Nanobody variants against a bacterial DUF2218 domain-containing protein

Target sequence: MMKSTTQIETVEGKRIAKRLLNHWKHKFEVEETEIYSKILMPTATVTLTAQQQHLEVIIENQQDDVERLEQVVIDHLNRMAQQEFAANWTHQE

Starting nanobody, numbered sequentially along the chain: QVQLQESGGGLVQPGSSLRLSCAASGFTIRDYLMAWVRQAPGKGPEWVSSIAIEISLIWYATSVKGRFSISRDNPSKTLYLQMNSLRPEDSAVYYCARMIFKVNGLNFQYRGQGTQVTVSS

Co-folded model of the target and the binder:
């Protein structure tokens, strides 16, 4: 299992995360709490935590498509926010 | 109204290939999670593969990974399952489904009538 983490610079993290959840809830189970938003996929979990100046994104992936899922998530966050984010992913097993 | 119709099953020998088709109508398959699920006699349904076309992501059950390939043709609203290196344990009725992924079980919004695949030993 690979864990990927990035911090997206935004003060709009809660709004962006909610838009992503609403976009994907028609395909995947979602969890939303006061602290985080989570999207459950067959072999991966995407967790978004809004902070004051960042949106933390954590991907836990059980298959070898780590880079593809990272790109899918960032592309969709860009669309939800109508801006282009820089994403620097840190990987951990 | 949503309709899904599977075809392409048959009786084949171990090691053979088959390609299953699923014709969809009444919705845009691009917008949904589509899946193949199979059920052998006396067993519960078993998830085989899913595709989220809009985000270009594909998933396979461990038992079929490397042998089966899910694909689609958006203009014809058709989902496919290419099954290679078939084994007797792949024998089942195969269903095409529109679903929402849930951790604790199979949650079909719609599925077809199924197509029988029999792999003789």
């Amino acid at each position: 299992m690979m864990k990927s983490t990035t911090q997206i610079e935004t003060v709009e993290g809660k709004r962006i995360a909610k838009r992503l959840l609403n976009h994907w809830k028609h395909k995947f189970e979602v969890e939303e709490t006061e602290i985080y938003s989570k999207i459950l996929m067959p072999t991966a979990t995407v967790t978004l935590t809004a902070q004051q100046q960042h949106l933390e994104v954590i991907i836990e992936n059980q298959q070898d498509d780590v880079e593809r899922l990272e790109q899918v998530v960032i592309d969709h966050l860009n669309r939800m926010a109508q801006q282009e984010f820089a994403a620097n992913w840190t990987h951990q097993e | 109204q949503v309709q899904l119709q599977e075809s392409g099953g048959g009786l084949v020998q171990p090691g053979s290939s088959l390609r299953l088709s699923c014709a969809a109508s009444g919705f845009t398959i691009r917008d949904y999670l589509m899946a193949w699920v199979r059920q052998a006699p006396g067993k519960g349904p078993e998830w085989v593969s899913s595709i989220a076309i809009e985000i270009s992501l594909i998933w396979y059950a461990t038992s079929v990974k490397g042998r089966f390939s899910i694909s689609r043709d958006n203009p014809s609203k058709t989902l496919y399952l290419q099954m290679n290196s078939l084994r007797p344990e792949d024998s089942a009725v195969y269903y095409c489904a529109r679903m929402i992924f849930k951790v604790n079980g199979l949650n079909f919004q719609y599925r077809g009538q199924g197509t029988q695949v029999t792999v003789s030993s």

All structures and binding effects described here were computed, and none was measured.

The first design combined A52G and E54S and scored far below the starting nanobody. In the binder's CDR2, Ala52 had rested against target Lys27, while Glu54 had formed salt bridges with target Lys27 and Arg79 and hydrogen bonds with His23 and His76. Glycine made no steady contact, and serine only grazed target Val72. Losing an acid beside this basic patch probably hurt, although the edits were not separated.

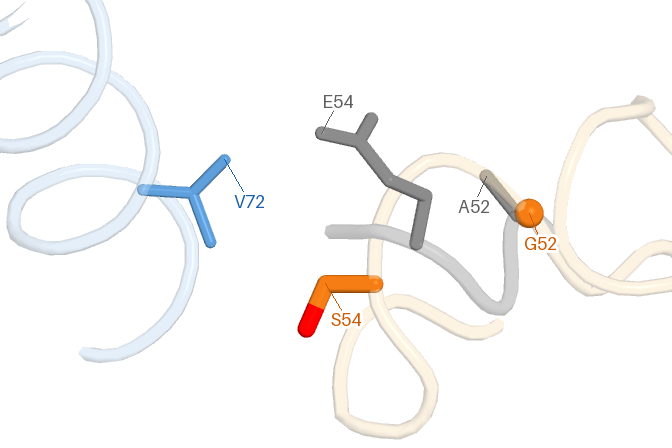
E54S and A52G near target Val72, with the old binder laid onto the new pose, old side chains in gray, new ones in orange and target residues in blue. The close-ups each come from a single predicted structure, whose polar contacts are dashed; the discussion ignores those that don't recur across predictions.

Y32W, I55V and I100Y together were predicted to impair binding. Binder Trp32 leaned on target His26, and Tyr100 reached target His26 and Glu29 as well as Lys27 and Phe28. Binder Val55 gained a backbone hydrogen bond to target Arg68 but lost isoleucine's contact with Phe28. Touching more of the target did not make a better design.

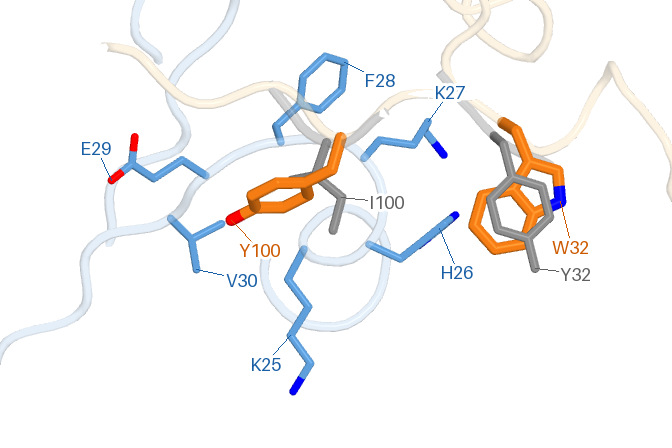
I100Y and Y32W beside target Lys25 through Val30.

F101L scored above the starting nanobody and became the incumbent. In the binder's CDR3, Phe101 had paired its backbone with those of target Lys27 and Glu29 and lain against Phe28, Leu40, Met41 and Pro42. Leucine kept only the Pro42 contact. Elsewhere, a few contacts dropped away, but binder Trp47 reached target Thr43, and binder Tyr60 and Lys65 hydrogen-bonded to target Gln63. That rearrangement may have helped, since the local contacts did not explain the gain.

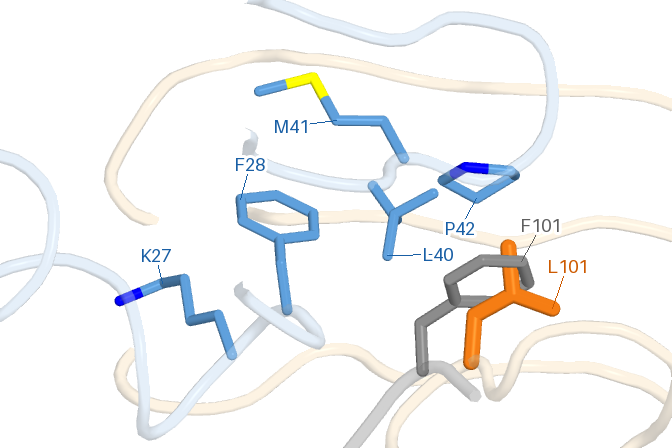
F101L among target Lys27, Phe28, Leu40, Met41 and Pro42.

With R30K, E54D and F108L, the design scored level with the incumbent, which stayed. Binder Asp54 preserved the salt bridge to target Lys27, suggesting that a shorter acid could serve. Binder position 30 still only brushed that lysine, and position 108 had no steady contact either way.

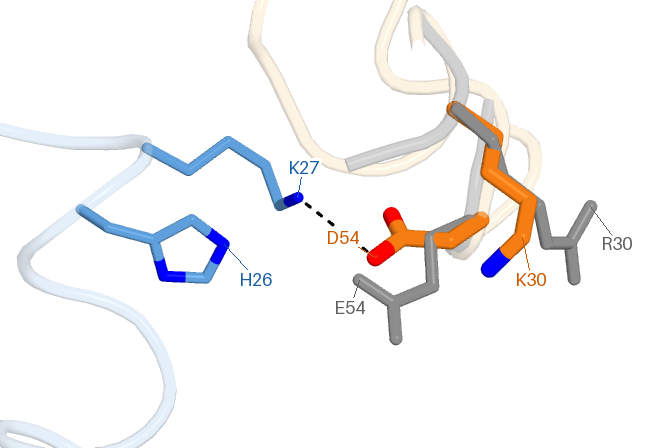
E54D and R30K beside target His26 and Lys27.

The I55N design was expected to be a much weaker binder. Binder Ile55 had nestled among target Trp24, Phe28, Val72 and His76, whereas asparagine merely skimmed Arg68. Binder Trp59 also lost its packing against target Thr43. A polar amide was probably a poor match for this largely hydrophobic, mostly helical patch.

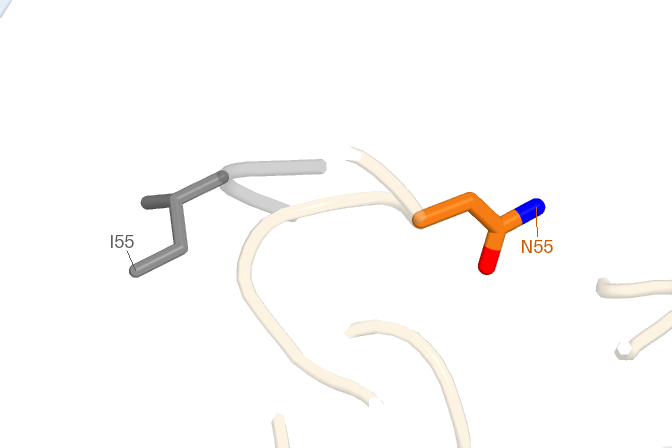
I55N, with the old binder laid onto the new pose and no target residue close enough to draw.

Pairing E54M with I100F was predicted to impair binding. Neutral methionine could not keep binder Glu54's salt bridge to target Lys27. Binder Ile100 had sat against target Phe28 and Glu29, while phenylalanine made only glancing contact with Lys25 and His26. Either loss could have accounted for the decline.

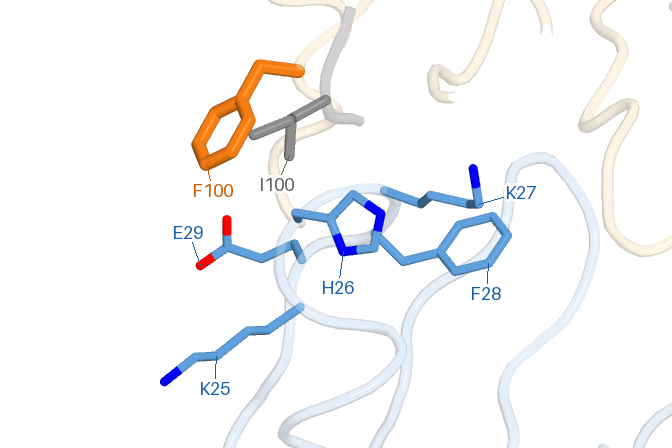
I100F beside target Lys25 through Glu29.

On its own, I55V scored below the incumbent. Binder Val55 still met target Trp24 and His76 but no longer reached Phe28 or Val72. Valine is hydrophobic but one carbon smaller than isoleucine, so its milder penalty compared with asparagine suggested that both chemistry and reach mattered.

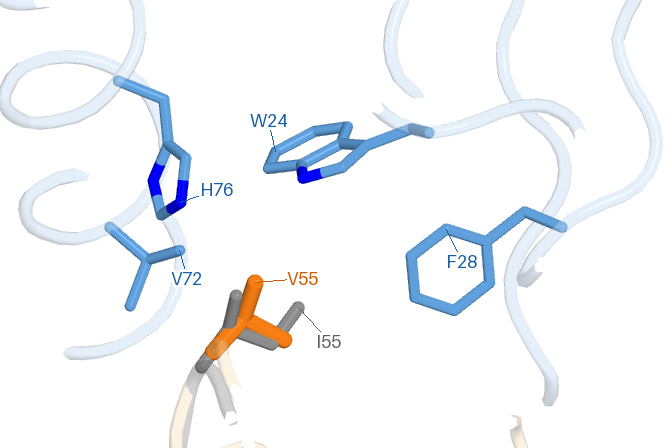
I55V among target Trp24, Phe28, Val72 and His76.

W59E with V103Q was predicted to impair binding severely. Binder Trp59 had covered target Phe28, Met41, Pro42 and Thr43, and binder Val103 had touched target Leu40 while its backbone bonded to Glu29. The variant could not be placed reliably, so its contacts were uncertain. Trading hydrophobic side chains for polar ones over this mostly nonpolar surface was a plausible cause.

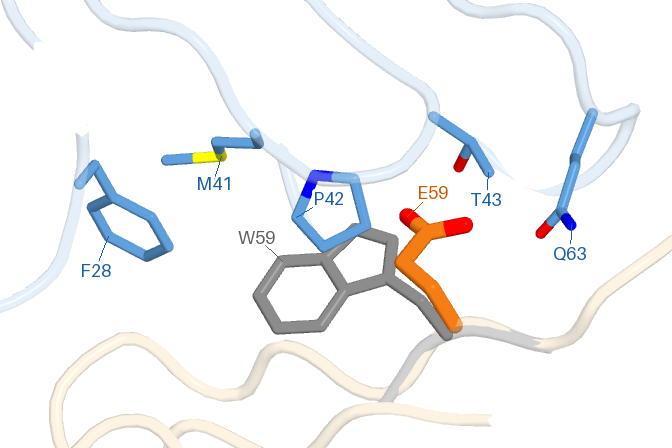
W59E laid onto the earlier design's pose, near target Phe28, Met41, Pro42, Thr43 and Gln63.

The design carrying A52D and L101W was expected to be a stronger binder and became the incumbent. Where binder Ala52 had hardly reached target Phe28, aspartate formed a salt bridge with Lys27. Binder Trp101 added target Phe28 and Met41 to leucine's Pro42 contact and restored the backbone pairing with Lys27 and Glu29. Charge complementarity and the broad indole ring may both have contributed, but neither was tested alone.

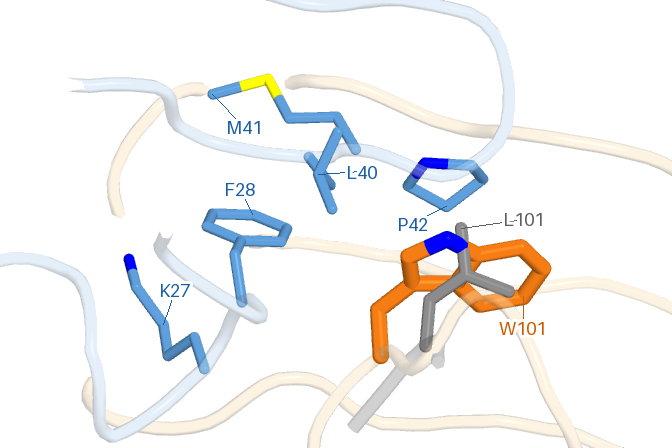
L101W among target Lys27, Phe28, Leu40, Met41 and Pro42.

L33I plus E54Y scored far below the new incumbent. Binder Ile33 kept leucine's contacts with target Lys27 and Phe28. Binder Tyr54, however, gave up the hydrogen bond to target His23 and the salt bridge to Lys27 for a faint touch on Arg79, making the missing acid the likelier cause.

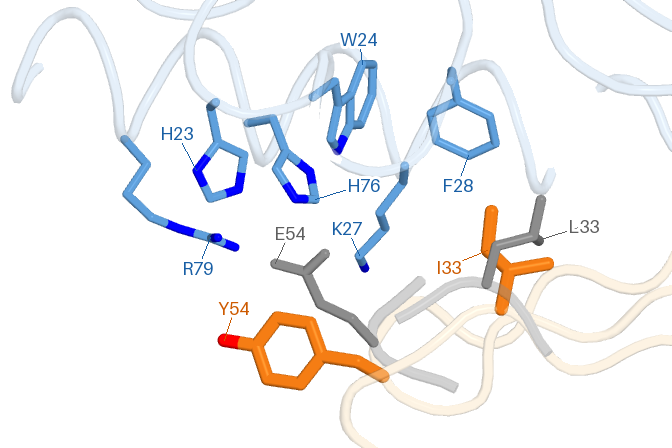
E54Y and L33I with target His23, Trp24, Lys27, Phe28, His76 and Arg79.

N104R left predicted binding essentially unchanged and was not kept. Neither asparagine nor arginine at this CDR3 position engaged the target steadily, so the added charge apparently had no partner.

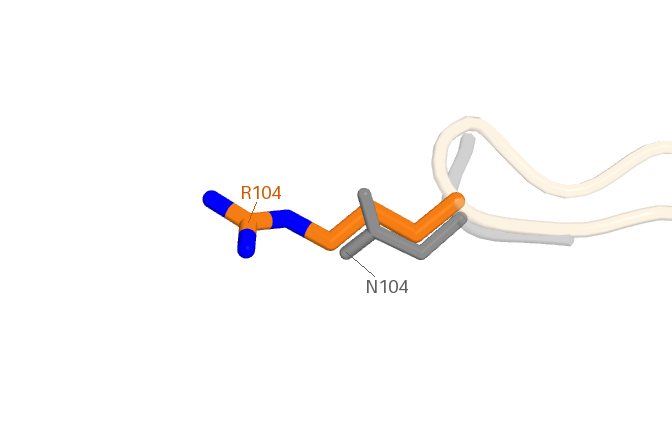
N104R, with no target residue close enough to draw.

Combining L33E, S56Y and M99I gave what was expected to be a far weaker binder. Binder Leu33 had rested on target Lys27 and Phe28, while binder Ser56 and Met99 had made only marginal contacts. No dependable pose emerged for the variant. A charge in place of leucine beside an aromatic ring may have been costly, but the other edits could not be ruled out.

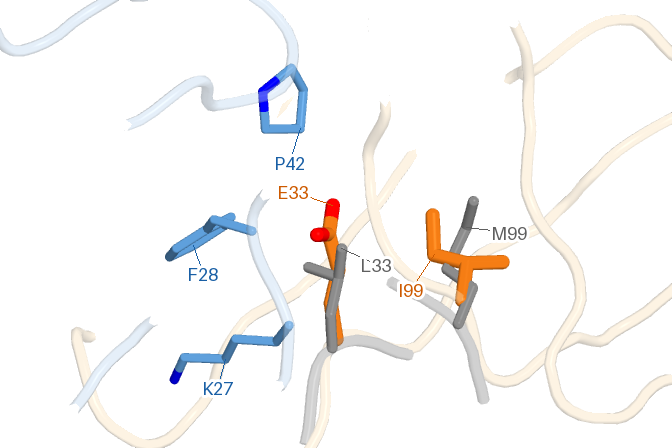
L33E and M99I with target Lys27, Phe28 and Pro42.

The CDR3 edits W101F, K102T and V103A scored below the incumbent. The loop's backbone hydrogen bonds survived, and binder Thr102 met target Glu29 as lysine had. Binder Phe101 touched target Leu40 instead of Phe28, while binder Ala103 lost valine's contact with that leucine. The smaller side chains may have covered the surface less well.

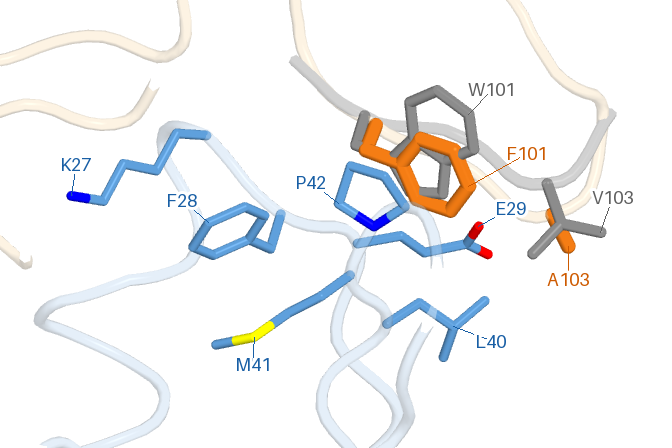
W101F and V103A beside target Lys27 through Glu29 and Leu40 through Pro42.

E54W alone was predicted to impair binding. Tryptophan found no steady contact where binder Glu54 had bonded to target His23 and Lys27. As a single edit, this was the most direct evidence that the site preferred an acid to a bulky aromatic.

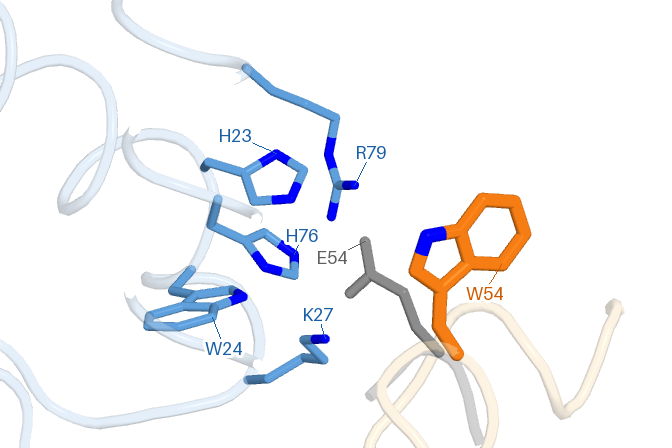
E54W with target His23, Trp24, Lys27, His76 and Arg79.

A design with D52Y, L57I and W101P scored far below the incumbent. Binder Tyr52 lay against target Lys27 and Phe28 without aspartate's salt bridge, and binder position 57 shifted from target Asp65 and Arg68 to Leu69 and Val72. Binder Pro101 touched target His26 and Phe28 but lost Met41, Pro42 and the backbone pairing, the last consistent with proline lacking an amide hydrogen. Each edit could have shared in the decline.

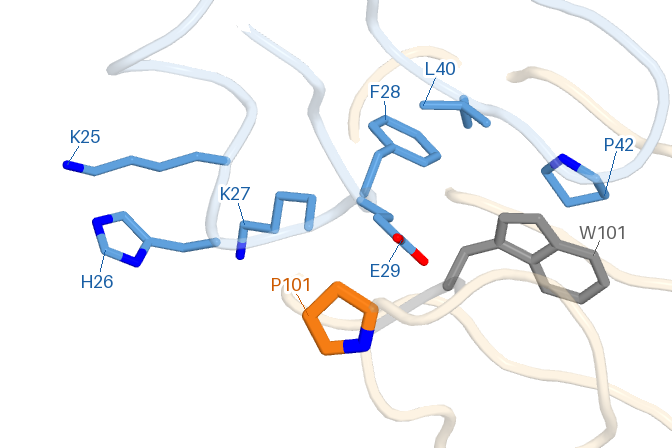
W101P near target Lys25 through Glu29, Leu40 and Pro42.

I100L scored about even with the incumbent and was not carried forward. Binder Leu100 lost contact with target His26 but held Lys27 and Phe28, so a similarly sized aliphatic side chain seemed sufficient.

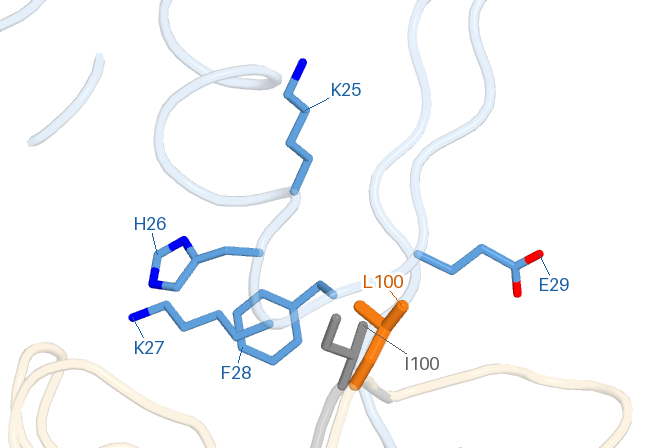
I100L beside target Lys25 through Glu29.

N104R with G105S made no appreciable difference to predicted binding, and the incumbent stayed. Neither binder position contacted the target steadily before or after. Binder Lys102 lost its contact with target Glu29 at no evident cost.

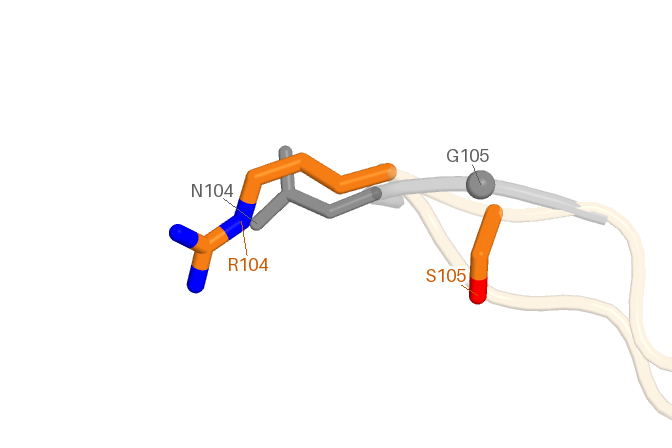
N104R and G105S, with no target residue near enough to show.

Together, I58T, G105E and F108I were predicted to improve binding, and this design became the incumbent. Binder Thr58 kept isoleucine's backbone hydrogen bond to target Gln63, while binder positions 105 and 108 still had no steady target contact. The contacts did not explain the gain, and no single edit could be credited.

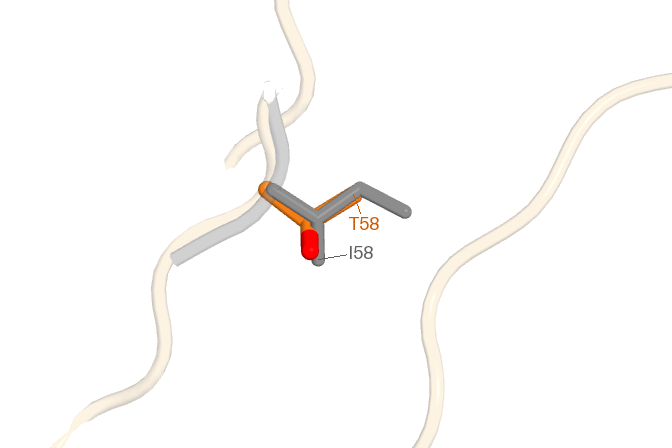
I58T, with no target residue near enough to show.

That design was the best overall. It carried A52D, I58T, F101W, G105E and F108I relative to the start, scored far above it and had a confidently predicted interface.

Final sequence: QVQLQESGGGLVQPGSSLRLSCAASGFTIRDYLMAWVRQAPGKGPEWVSSIDIEISLTWYATSVKGRFSISRDNPSKTLYLQMNSLRPEDSAVYYCARMIWKVNELNIQYRGQGTQVTVSS

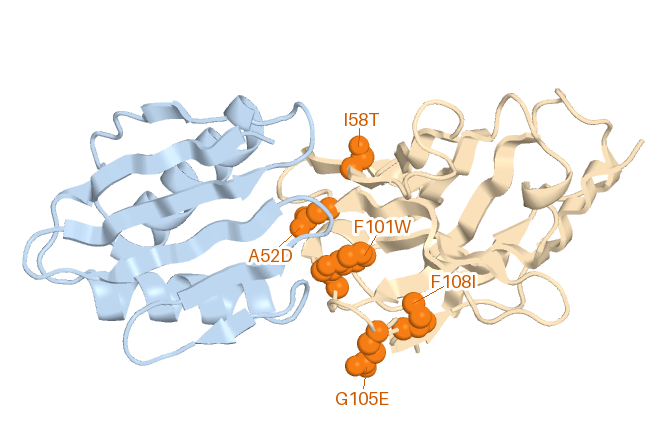
The final complex, with the target pale blue, the binder pale orange and side chains that differ from the start as orange spheres.

Taken together, the predictions favored a binder that surrounded target Lys27 with acids and target Phe28 with hydrophobic side chains. In CDR2, that meant an acid at position 54, where the final glutamate also reached target His23, His76 and Arg79, and probably aspartate at binder position 52. Binder position 55 did best as isoleucine, set against target Phe28 and Val72. Binder Leu33 and Trp59 also looked worth preserving, although they were changed only alongside other residues.

In CDR3, the predictions favored isoleucine or leucine at position 100. The best design also had Trp101 over target Phe28, Met41 and Pro42, Val103 against target Leu40, and a backbone bonded to target Lys27 and Glu29, although the Leu101 design had advanced without that position's backbone pairing. Binder positions 104, 105 and 108 tolerated the substitutions tried. The predictions argued against removing the acid at binder position 54 or making position 55 smaller or polar. Less certainly, since the evidence came from combined edits, they also disfavored acids at 33 or 59, aromatics at 100 and proline at 101.